Mutations in a nanobody designed against a DUF3144 domain-containing protein

The target was a DUF3144 domain-containing protein from the Telluria group, possibly one domain of a longer chain. The starting binder was a 120-residue nanobody.

Target sequence: MSEQATQQQQNDDQKFFENIDAYIALANAHENSNKGAPQLVGASLLFAAARYNIFLVARAQGDLETYNGKKEEAKSYFMDQFSKMFDDNWNDYNQHFEQYRNQK

Starting design: QVQLQESGGGLVQAGGSLRLSCAASGSNFVILAVGWYRQAPGKEREQVAGIFGFASTNYADSVKGRFTISRDNDTVYLQMNSLKPEDTAVYYCAARVFRLGGGRSIPLYWGQGTQVTVSS

A model of the two together, with the target as the first chain:
């Protein structure tokens, strides 16, 4: 039983990273096709992330009153998560700055 | 390394309530998912509740309506109401943790467990 749950969790982990790669690939494609300056592509991606995650919050609530009661908790959660992801990515670029700028 | 520490267990009469906490130490990690598990003597460990992200929760049928998992950033709670003698077990939290510098994996970390005893 626990081994089967572990395998399902590992499969879900692989999809997590595949999805990240796919989102970044789409953003790169938009920049390359002149669908906006890099800043426009970045802003659109940020808005889309907020929009989709609020969709998930709303689907998890049974009614509007419960949804409205969750606002501060949800905001605190997503701000904290993004802050940690931002710092992690900033530090990774700091450590590999020349490598990442010189790739292909 | 991430370490998880459960707290809030103890002895309670049937019908009572307990609130378990699971705190992660060693910050700089993103906790993607947390589950609460229990193991009674002579039984297999079973998941009783899980939370993915902010509010995507699931529960074992045996605890639905009585247990509520919730999350305050890096601390996860299990509110256990209307406790029954059958809920007596060691309760564990387990977390899926992500960090870019740790390779492309989301390792699972387990706490050491906290005893919950429900007397009739």
């Amino acid at each position: 039983m626990s081994e089967q749950a572990t395998q399902q969790q590992q499969n879900d982990d692989q999809k997590f990273f595949e999805n990240i790669d796919a989102y970044i690939a789409l953003a790169n494609a938009h920049e390359n096709s002149n669908k906006g300056a890099p800043q426009l592509v970045g802003a659109s991606l940020l808005f889309a992330a907020a929009r989709y995650n609020i969709f998930l919050v709303a689907r998890a609530q049974g009614d509007l009153e419960t949804y409205n009661g969750k606002k501060e908790e949800a905001k605190s959660y997503f701000m904290d998560q993004f802050s940690k992801m931002f710092d992690d990515n900033w530090n990774d670029y700091n450590q590999h700055f020349e490598q990442y700028r010189n790739q292909k | 390394q991430v370490q998880l520490q459960e707290s809030g267990g103890g002895l309670v009469q049937a019908g009572g309530s307990l609130r378990l906490s699971c705190a992660a130490s060693g910050s700089n990690f993103v906790i993607l998912a947390v589950g609460w598990y229990r193991q009674a003597p002579g039984k297999e460990r079973e998941q009783v509740a899980g939370i993915f992200g902010f509010a995507s929760t699931n529960y074992a049928d045996s605890v639905k309506g009585r247990f509520t998992i919730s999350r305050d950033n890096d601390t996860v709670y299990l509110q256990m109401n209307s406790l029954k003698p059958e809920d007596t077990a060691v309760y564990y939290c387990a977390a899926r943790v992500f960090r870019l510098g740790g390779g492309r994996s989301i390792p699972l970390y387990w706490g050491q467990g906290t005893q919950v005893t429900v007397s009739s």

The site was largely helical, with exposed target F16, F17, Y77 and M85 among charged residues such as D13, D21, K84 and D88. The nanobody engaged it through its three binding loops (CDR1, CDR2 and CDR3) and part of its framework. Numbering runs sequentially along each chain rather than by an antibody scheme. All structures and binding outcomes were computed, not measured. Each trial mutated the best binder so far, called the baseline, and was compared with it.

Trial 1. For the binder carrying F to K at position 54, A to Q at 55 and I to Y at 106, predicted association was strongly disfavored. In the baseline, CDR2 residue F54 lay against target V57, E73, A74, Y77 and F78, beside the lightly engaged A55, while I106 in CDR3 covered target D13, F16 and F17. The variant could not be placed reliably. A charge in the first, largely nonpolar patch or extra bulk in the second may have been responsible.

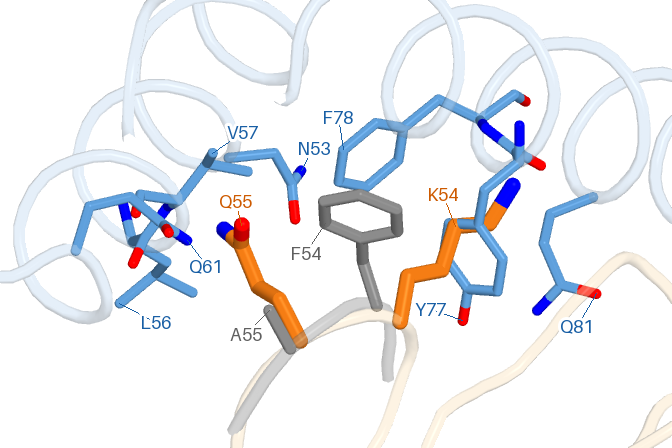
F to K at 54 and A to Q at 55, overlaid on the earlier pose near target V57, Q61 and Y77, with old side chains gray, new ones orange and target residues blue. Each close-up shows one of several predicted models, with close polar atoms joined by dashes; some don't hold up in repeat predictions, and the text doesn't count them.

Trial 2. Predicted binding, given F to L at position 98, R to Q at 104 and L to F at 108, dropped sharply. Within CDR3, F98 had rested on target F16 and F17, R104 had touched F17 and formed a salt bridge with target D21, and L108 had grazed target Q9. No dependable pose emerged. Removing an aromatic ring and a charge pair together was a plausible cause.

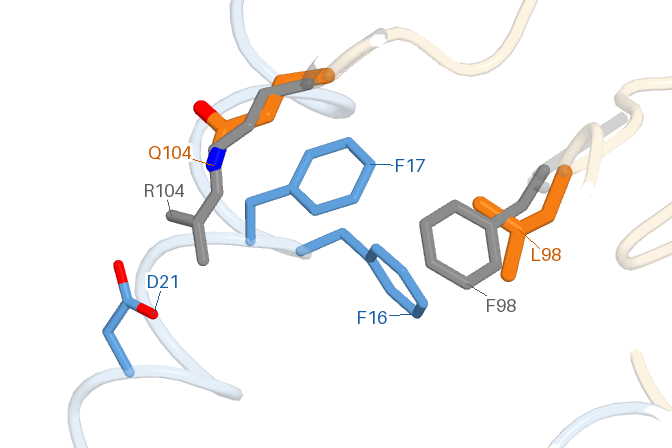
F to L at 98 and R to Q at 104, with target F16, F17 and D21.

Trial 3. With I to S at position 31, R to Y at 96 and L to H at 100, modelled binding went down. S31 gained a backbone hydrogen bond to target Q81, and H100 kept the backbone bond to target D88 while adding a bond to N89. However, Y96 lacked the arginine's salt bridge to target D13, and binder F98 left target F16. The new hydrogen bonds apparently did not cover these losses.

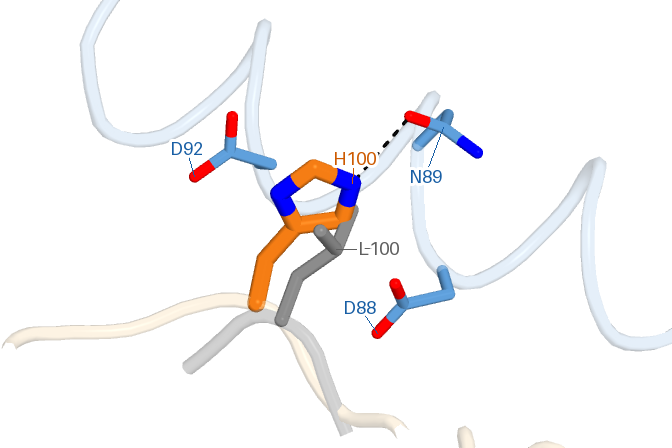
L to H at 100, with target D88, N89 and D92.

Trial 4. For the binder carrying L to Y at position 32, F to W at 98 and S to Q at 105, computed association was disfavored. Y32 in CDR1 still met target F16, and position 105 remained marginal. W98 lay against target M85 instead of F16 and F17, suggesting that the larger ring fitted that aromatic pair poorly, though it was not tested alone.

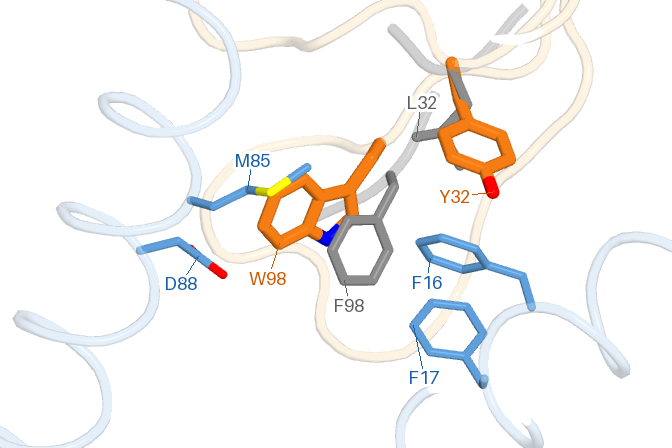
F to W at 98 and L to Y at 32, with target F16, F17, M85 and D88.

Trial 5. Predicted binding, given V to L at position 30, rose. This CDR1 valine had packed only against target M85, whereas leucine also reached Q81 and K84. Binder L100 gained target K84 too, giving up N89 and its backbone bond to D88. The extra carbon probably let leucine cover the nonpolar stems of the glutamine and lysine. This variant became the baseline.

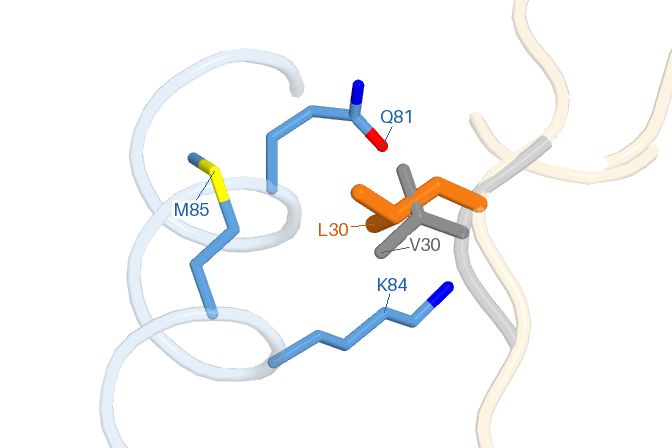
V to L at 30, with target Q81, K84 and M85.

Trial 6. With G to S at position 103, expected binding went down. Neither residue contacted the target consistently, so the contacts did not explain the result. Glycine may have allowed a CDR3 backbone shape less accessible to serine.

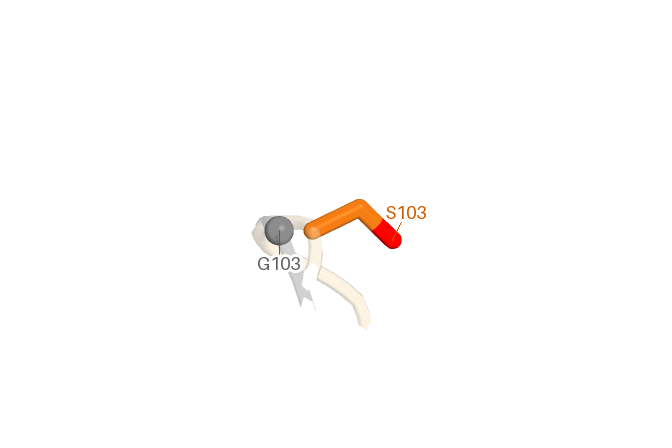
G to S at 103, with no target residue near enough to be drawn.

Trial 7. For the binder carrying R to P at position 96, G to L at 101 and L to Y at 108, predicted association was disfavored. Y108 settled against target Q9, and L101 only skimmed target D92 and Q95. Proline removed the salt bridge to target D13, and binder L30 and L100 both lost target K84. Either loss could have contributed.

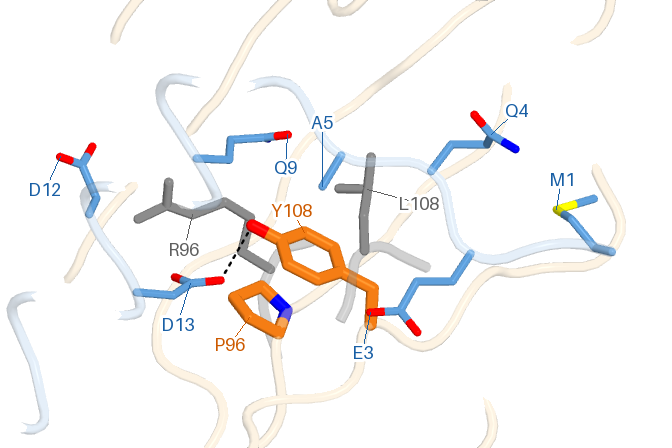
L to Y at 108 and R to P at 96, with target Q9, D12 and D13.

Trial 8. Modelled binding, given G to R at position 101, dropped. The glycine had sat at the edge of target D88. Arginine formed a hydrogen bond to target Q95, but neighboring binder L100 came off target K84. A side chain here may have shifted the loop at a cost that an exposed hydrogen bond could not repay.

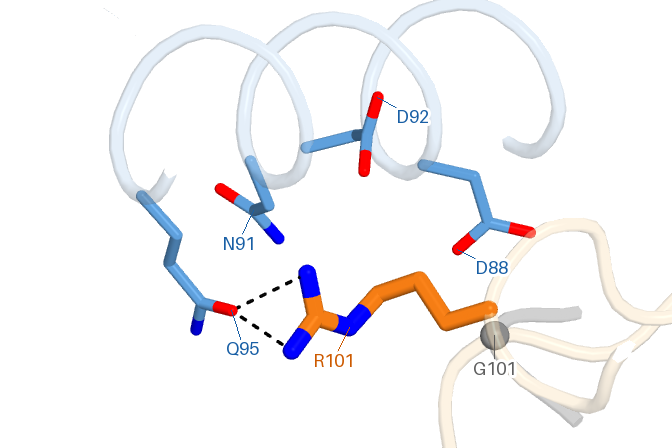
G to R at 101, with target D88, D92 and Q95.

Trial 9. With L to R at position 30, computed binding went down. Arginine kept target M85 and hydrogen-bonded to Q81, but lost the leucine's packing against Q81 and K84. Binder L100 also left K84. The position seemed to favor nonpolar coverage, and a positive charge beside the target lysine may have added a penalty.

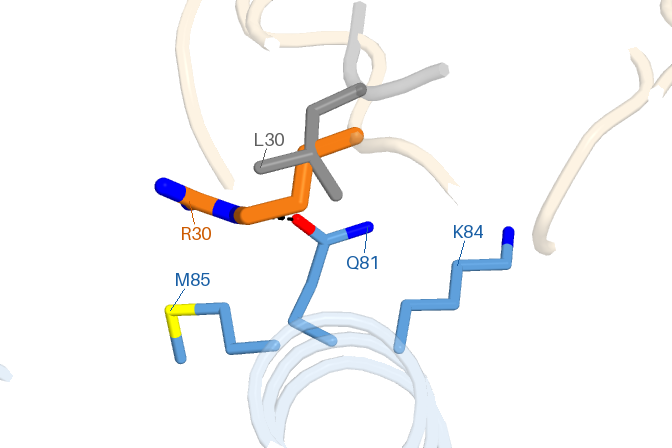
L to R at 30, with target Q81, K84 and M85.

Trial 10. For the binder carrying L to Y at position 30, S to N at 105 and I to Q at 106, predicted association was heavily disfavored. The model found no trustworthy arrangement. Tyrosine may have crowded target Q81, K84 and M85, while glutamine put a polar group where isoleucine had covered target F16 and F17. The mutation at the lightly engaged S105 could also have mattered.

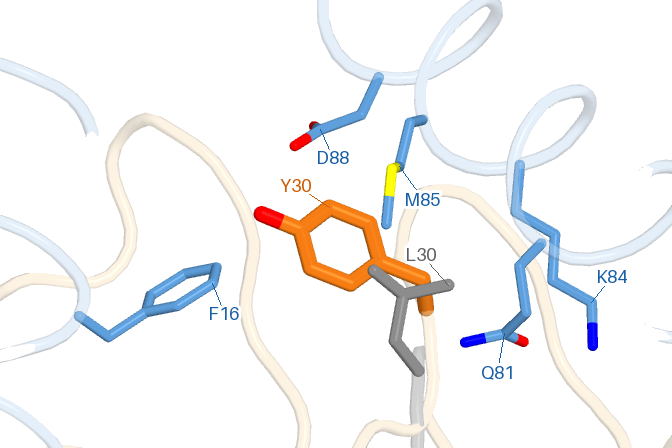
L to Y at 30, with target Q81, K84, M85 and D88.

Trial 11. Expected binding, given I to G at position 31, L to Q at 32 and L to D at 100, dropped steeply. Position 31 stayed peripheral, and Q32 traded packing on target F16 for a hydrogen bond to Q81. Whereas L100 had lain against target K84 and D88, D100 only brushed F17. Lost nonpolar contact and repulsion from D88 were both plausible causes.

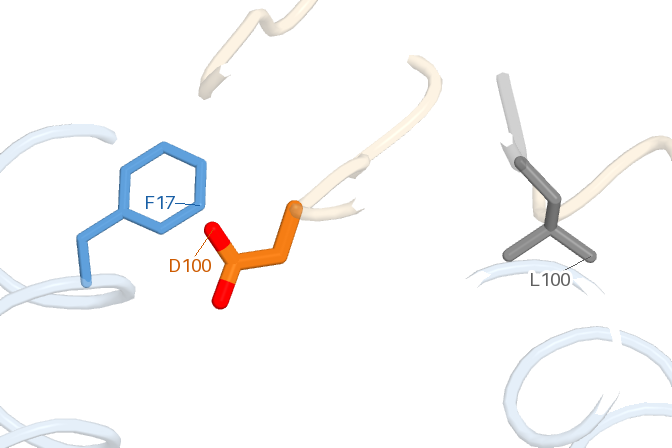
L to D at 100, with the old binder overlaid on the new pose near target F17.

Trial 12. With L to E at position 30, F to L at 54 and R to P at 104, predicted binding went far down, and no pose was credible. Glutamate put a charge where leucine had met target M85, and L54 offered less surface to target Y77 and its neighbors. Proline removed the charge that paired with target D21 and restricted the CDR3 backbone. The trial did not separate these effects.

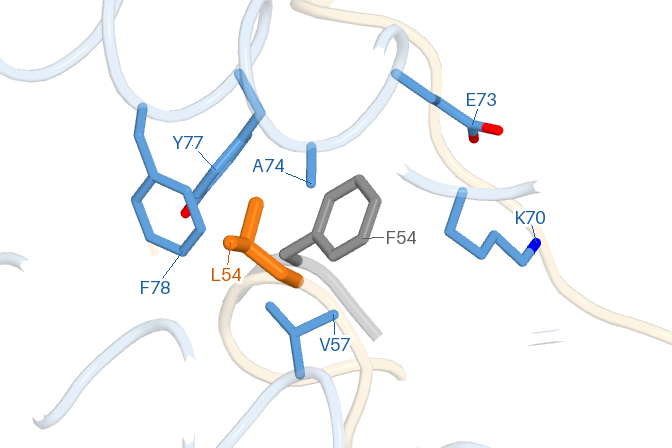
F to L at 54, overlaid on the earlier pose near target V57, E73, A74 and Y77.

Trial 13. For the binder carrying F to L at position 29, L to T at 30 and S to E at 105, modelled association was disfavored. L29 gained a backbone hydrogen bond to target K84, and E105 made only glancing contact with target D13 and F17. Like the original valine, T30 packed against target M85 alone, and binder L100 again lost K84. Threonine was probably too short.

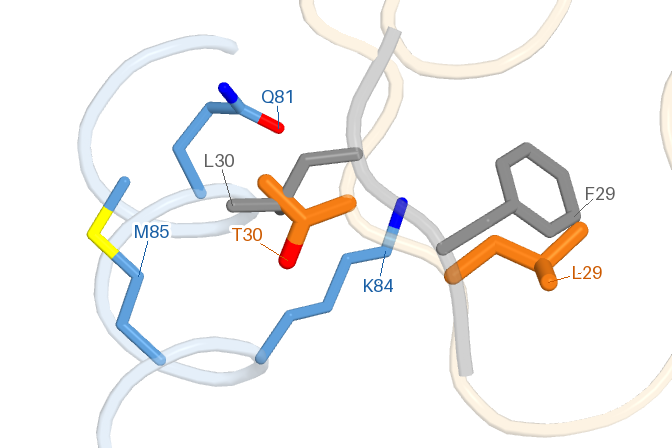
L to T at 30 and F to L at 29, with target Q81, K84 and M85.

Trial 14. Predicted binding, given S to G at position 105, dropped by a wide margin. Both residues were at the fringe of target F17, yet binder F98 lost its contact with target F16. Direct contacts at 105 did not account for so large an effect. Glycine may have loosened the stretch of CDR3 that held R104 and I106 against the target.

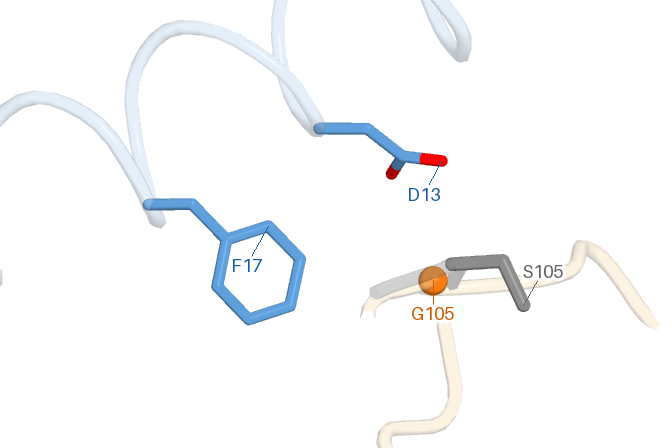
S to G at 105, with target D13 and F17.

Trial 15. With G to V at position 53, G to A at 101 and S to A at 105, computed binding went down. V53 only grazed target Y77, as glycine had, and neither alanine made a substantial contact. Despite new backbone bonds elsewhere, binder F54 lost target E73 and A74, and binder L30 lost target K84. Replacing the glycines may have displaced the loops.

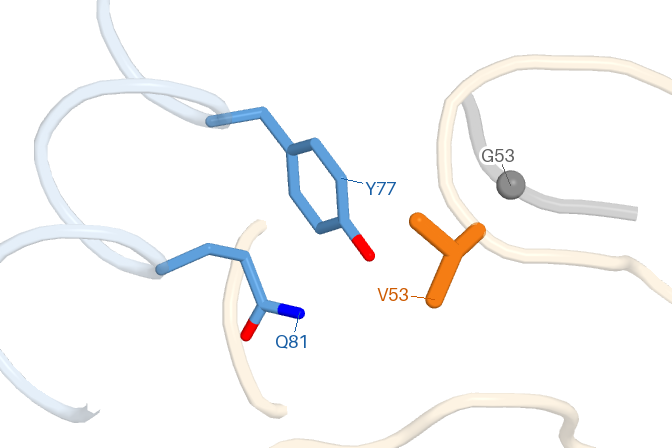
G to V at 53, with target Y77 and Q81.

Trial 16. For the binder carrying A to V at position 55, P to E at 107 and L to S at 108, predicted association was favored. A55 had scarcely reached target A60 and Q61, whereas V55 packed against V57 and A60, taking over V57 from binder F54. E107 and S108 lay loosely along the target's N-terminus. Better filling of the small nonpolar patch was a likely contributor, although no mutation was isolated. All three entered the baseline.

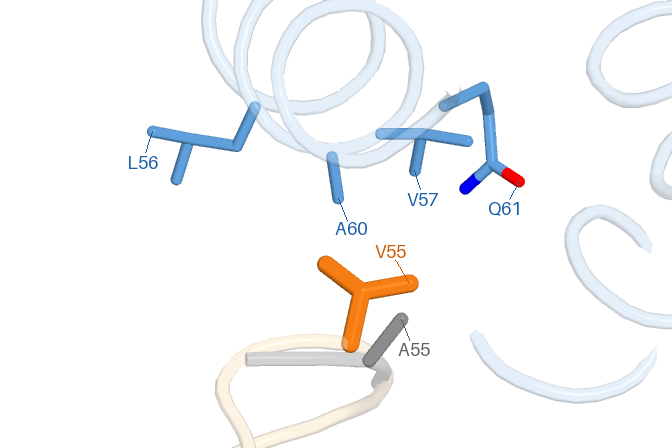
A to V at 55, with target L56, V57, A60 and Q61.

Trial 17. Modelled binding, given F to T at position 52, F to L at 54 and S to T at 105, rose. L54 kept the phenylalanine's contacts with target E73, A74 and Y77, so a ring was not required in this setting. Position 52 had no persistent target contact before or after, and T105 stayed at the edge of target F17. The contacts did not explain the gain. All three mutations were carried forward.

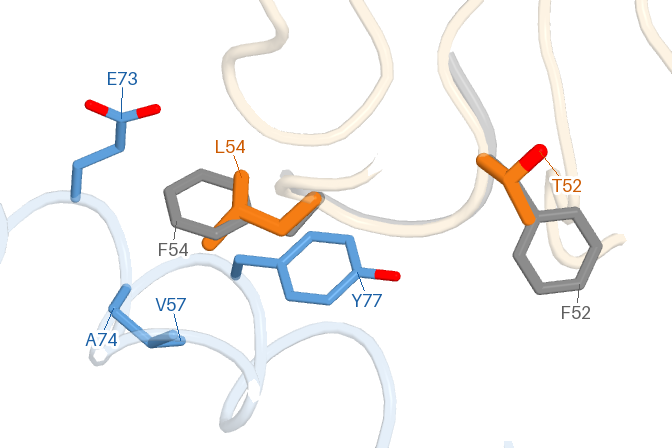
F to L at 54 and F to T at 52, with target V57, E73, A74 and Y77.

Trial 18. With R to S at position 96, F to Y at 98 and Y to I at 109, expected binding went down markedly. S96 hydrogen-bonded to target Q9 but lost the D13 salt bridge. Y98 kept target F17 but left F16 and bonded to D88, perhaps drawn there by its hydroxyl. I109 lost the tyrosine's faint contact with the target's N-terminus, and a backbone bond between binder S108 and target E3 disappeared.

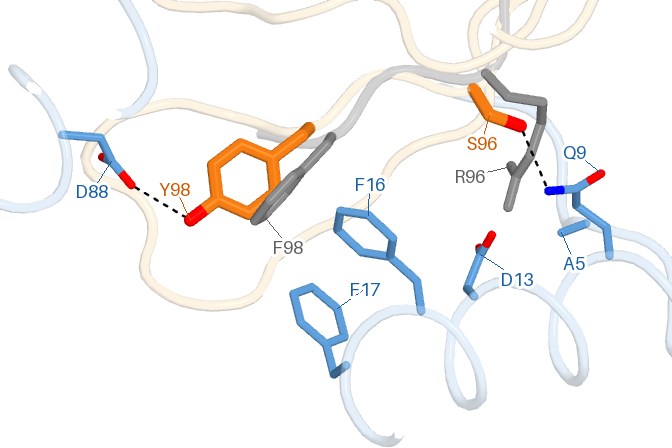
F to Y at 98 and R to S at 96, with target Q9, D13, F16, F17 and D88.

Trial 19. For the binder carrying L to N at position 30, E to F at 107 and Y to W at 109, predicted association was strongly disfavored. N30 replaced packing on target Q81, K84 and M85 with a hydrogen bond to D88, and neither new aromatic residue engaged the target steadily. Binder L100 moved from target K84 toward N89 and D92, and binder G101 lost its backbone bond to D88. Losing the leucine probably contributed, as in trial 9.

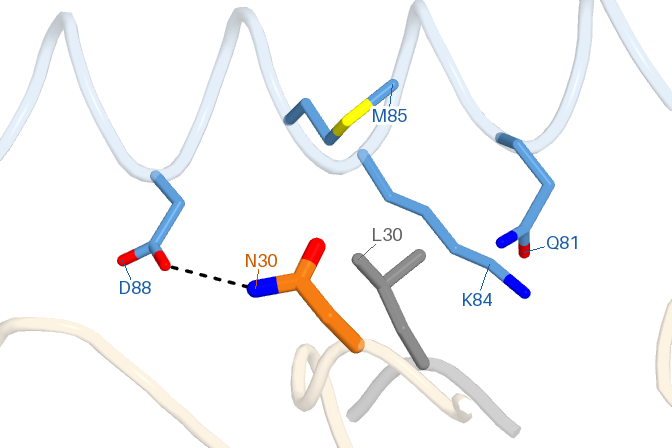
L to N at 30, with target Q81, K84, M85 and D88.

The best design was that of trial 17, with a confidently modelled interface and predicted binding far above the start. It differed from the start at L30, T52, L54, V55, T105, E107 and S108.

Final design: QVQLQESGGGLVQAGGSLRLSCAASGSNFLILAVGWYRQAPGKEREQVAGITGLVSTNYADSVKGRFTISRDNDTVYLQMNSLKPEDTAVYYCAARVFRLGGGRTIESYWGQGTQVTVSS

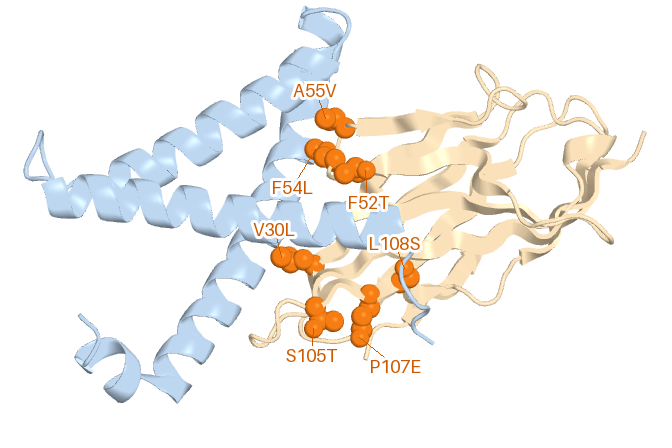
The whole final complex, with the target pale blue, the binder pale orange and side chains that differ from the start as orange spheres.

The predictions favored nonpolar side chains of moderate size along the target's helices. Binder position 30 did best as leucine, spanning target Q81, K84 and M85, with binder L100 also against K84. In CDR2, L54 covered target E73, A74 and Y77, and V55 covered V57 and A60. Target F16 and F17 were met by binder F98 and I106, with binder L32 also on F16.

The favored designs also kept salt bridges from binder R96 to target D13, R104 to D21, and framework D74 to K84. Framework R71, N73 and W110 added contacts with target Y77, S76 and E3, respectively. Support for most individual residues was indirect, resting on retained contacts and grouped mutations.

Single mutations argued against arginine at binder positions 30 and 101, serine at 103 and especially glycine at 105. More broadly, the predictions favored keeping the CDR3 glycines at 101 and 103, with serine or threonine at 105, and disfavored trading nonpolar packing or salt bridges for extra hydrogen bonds.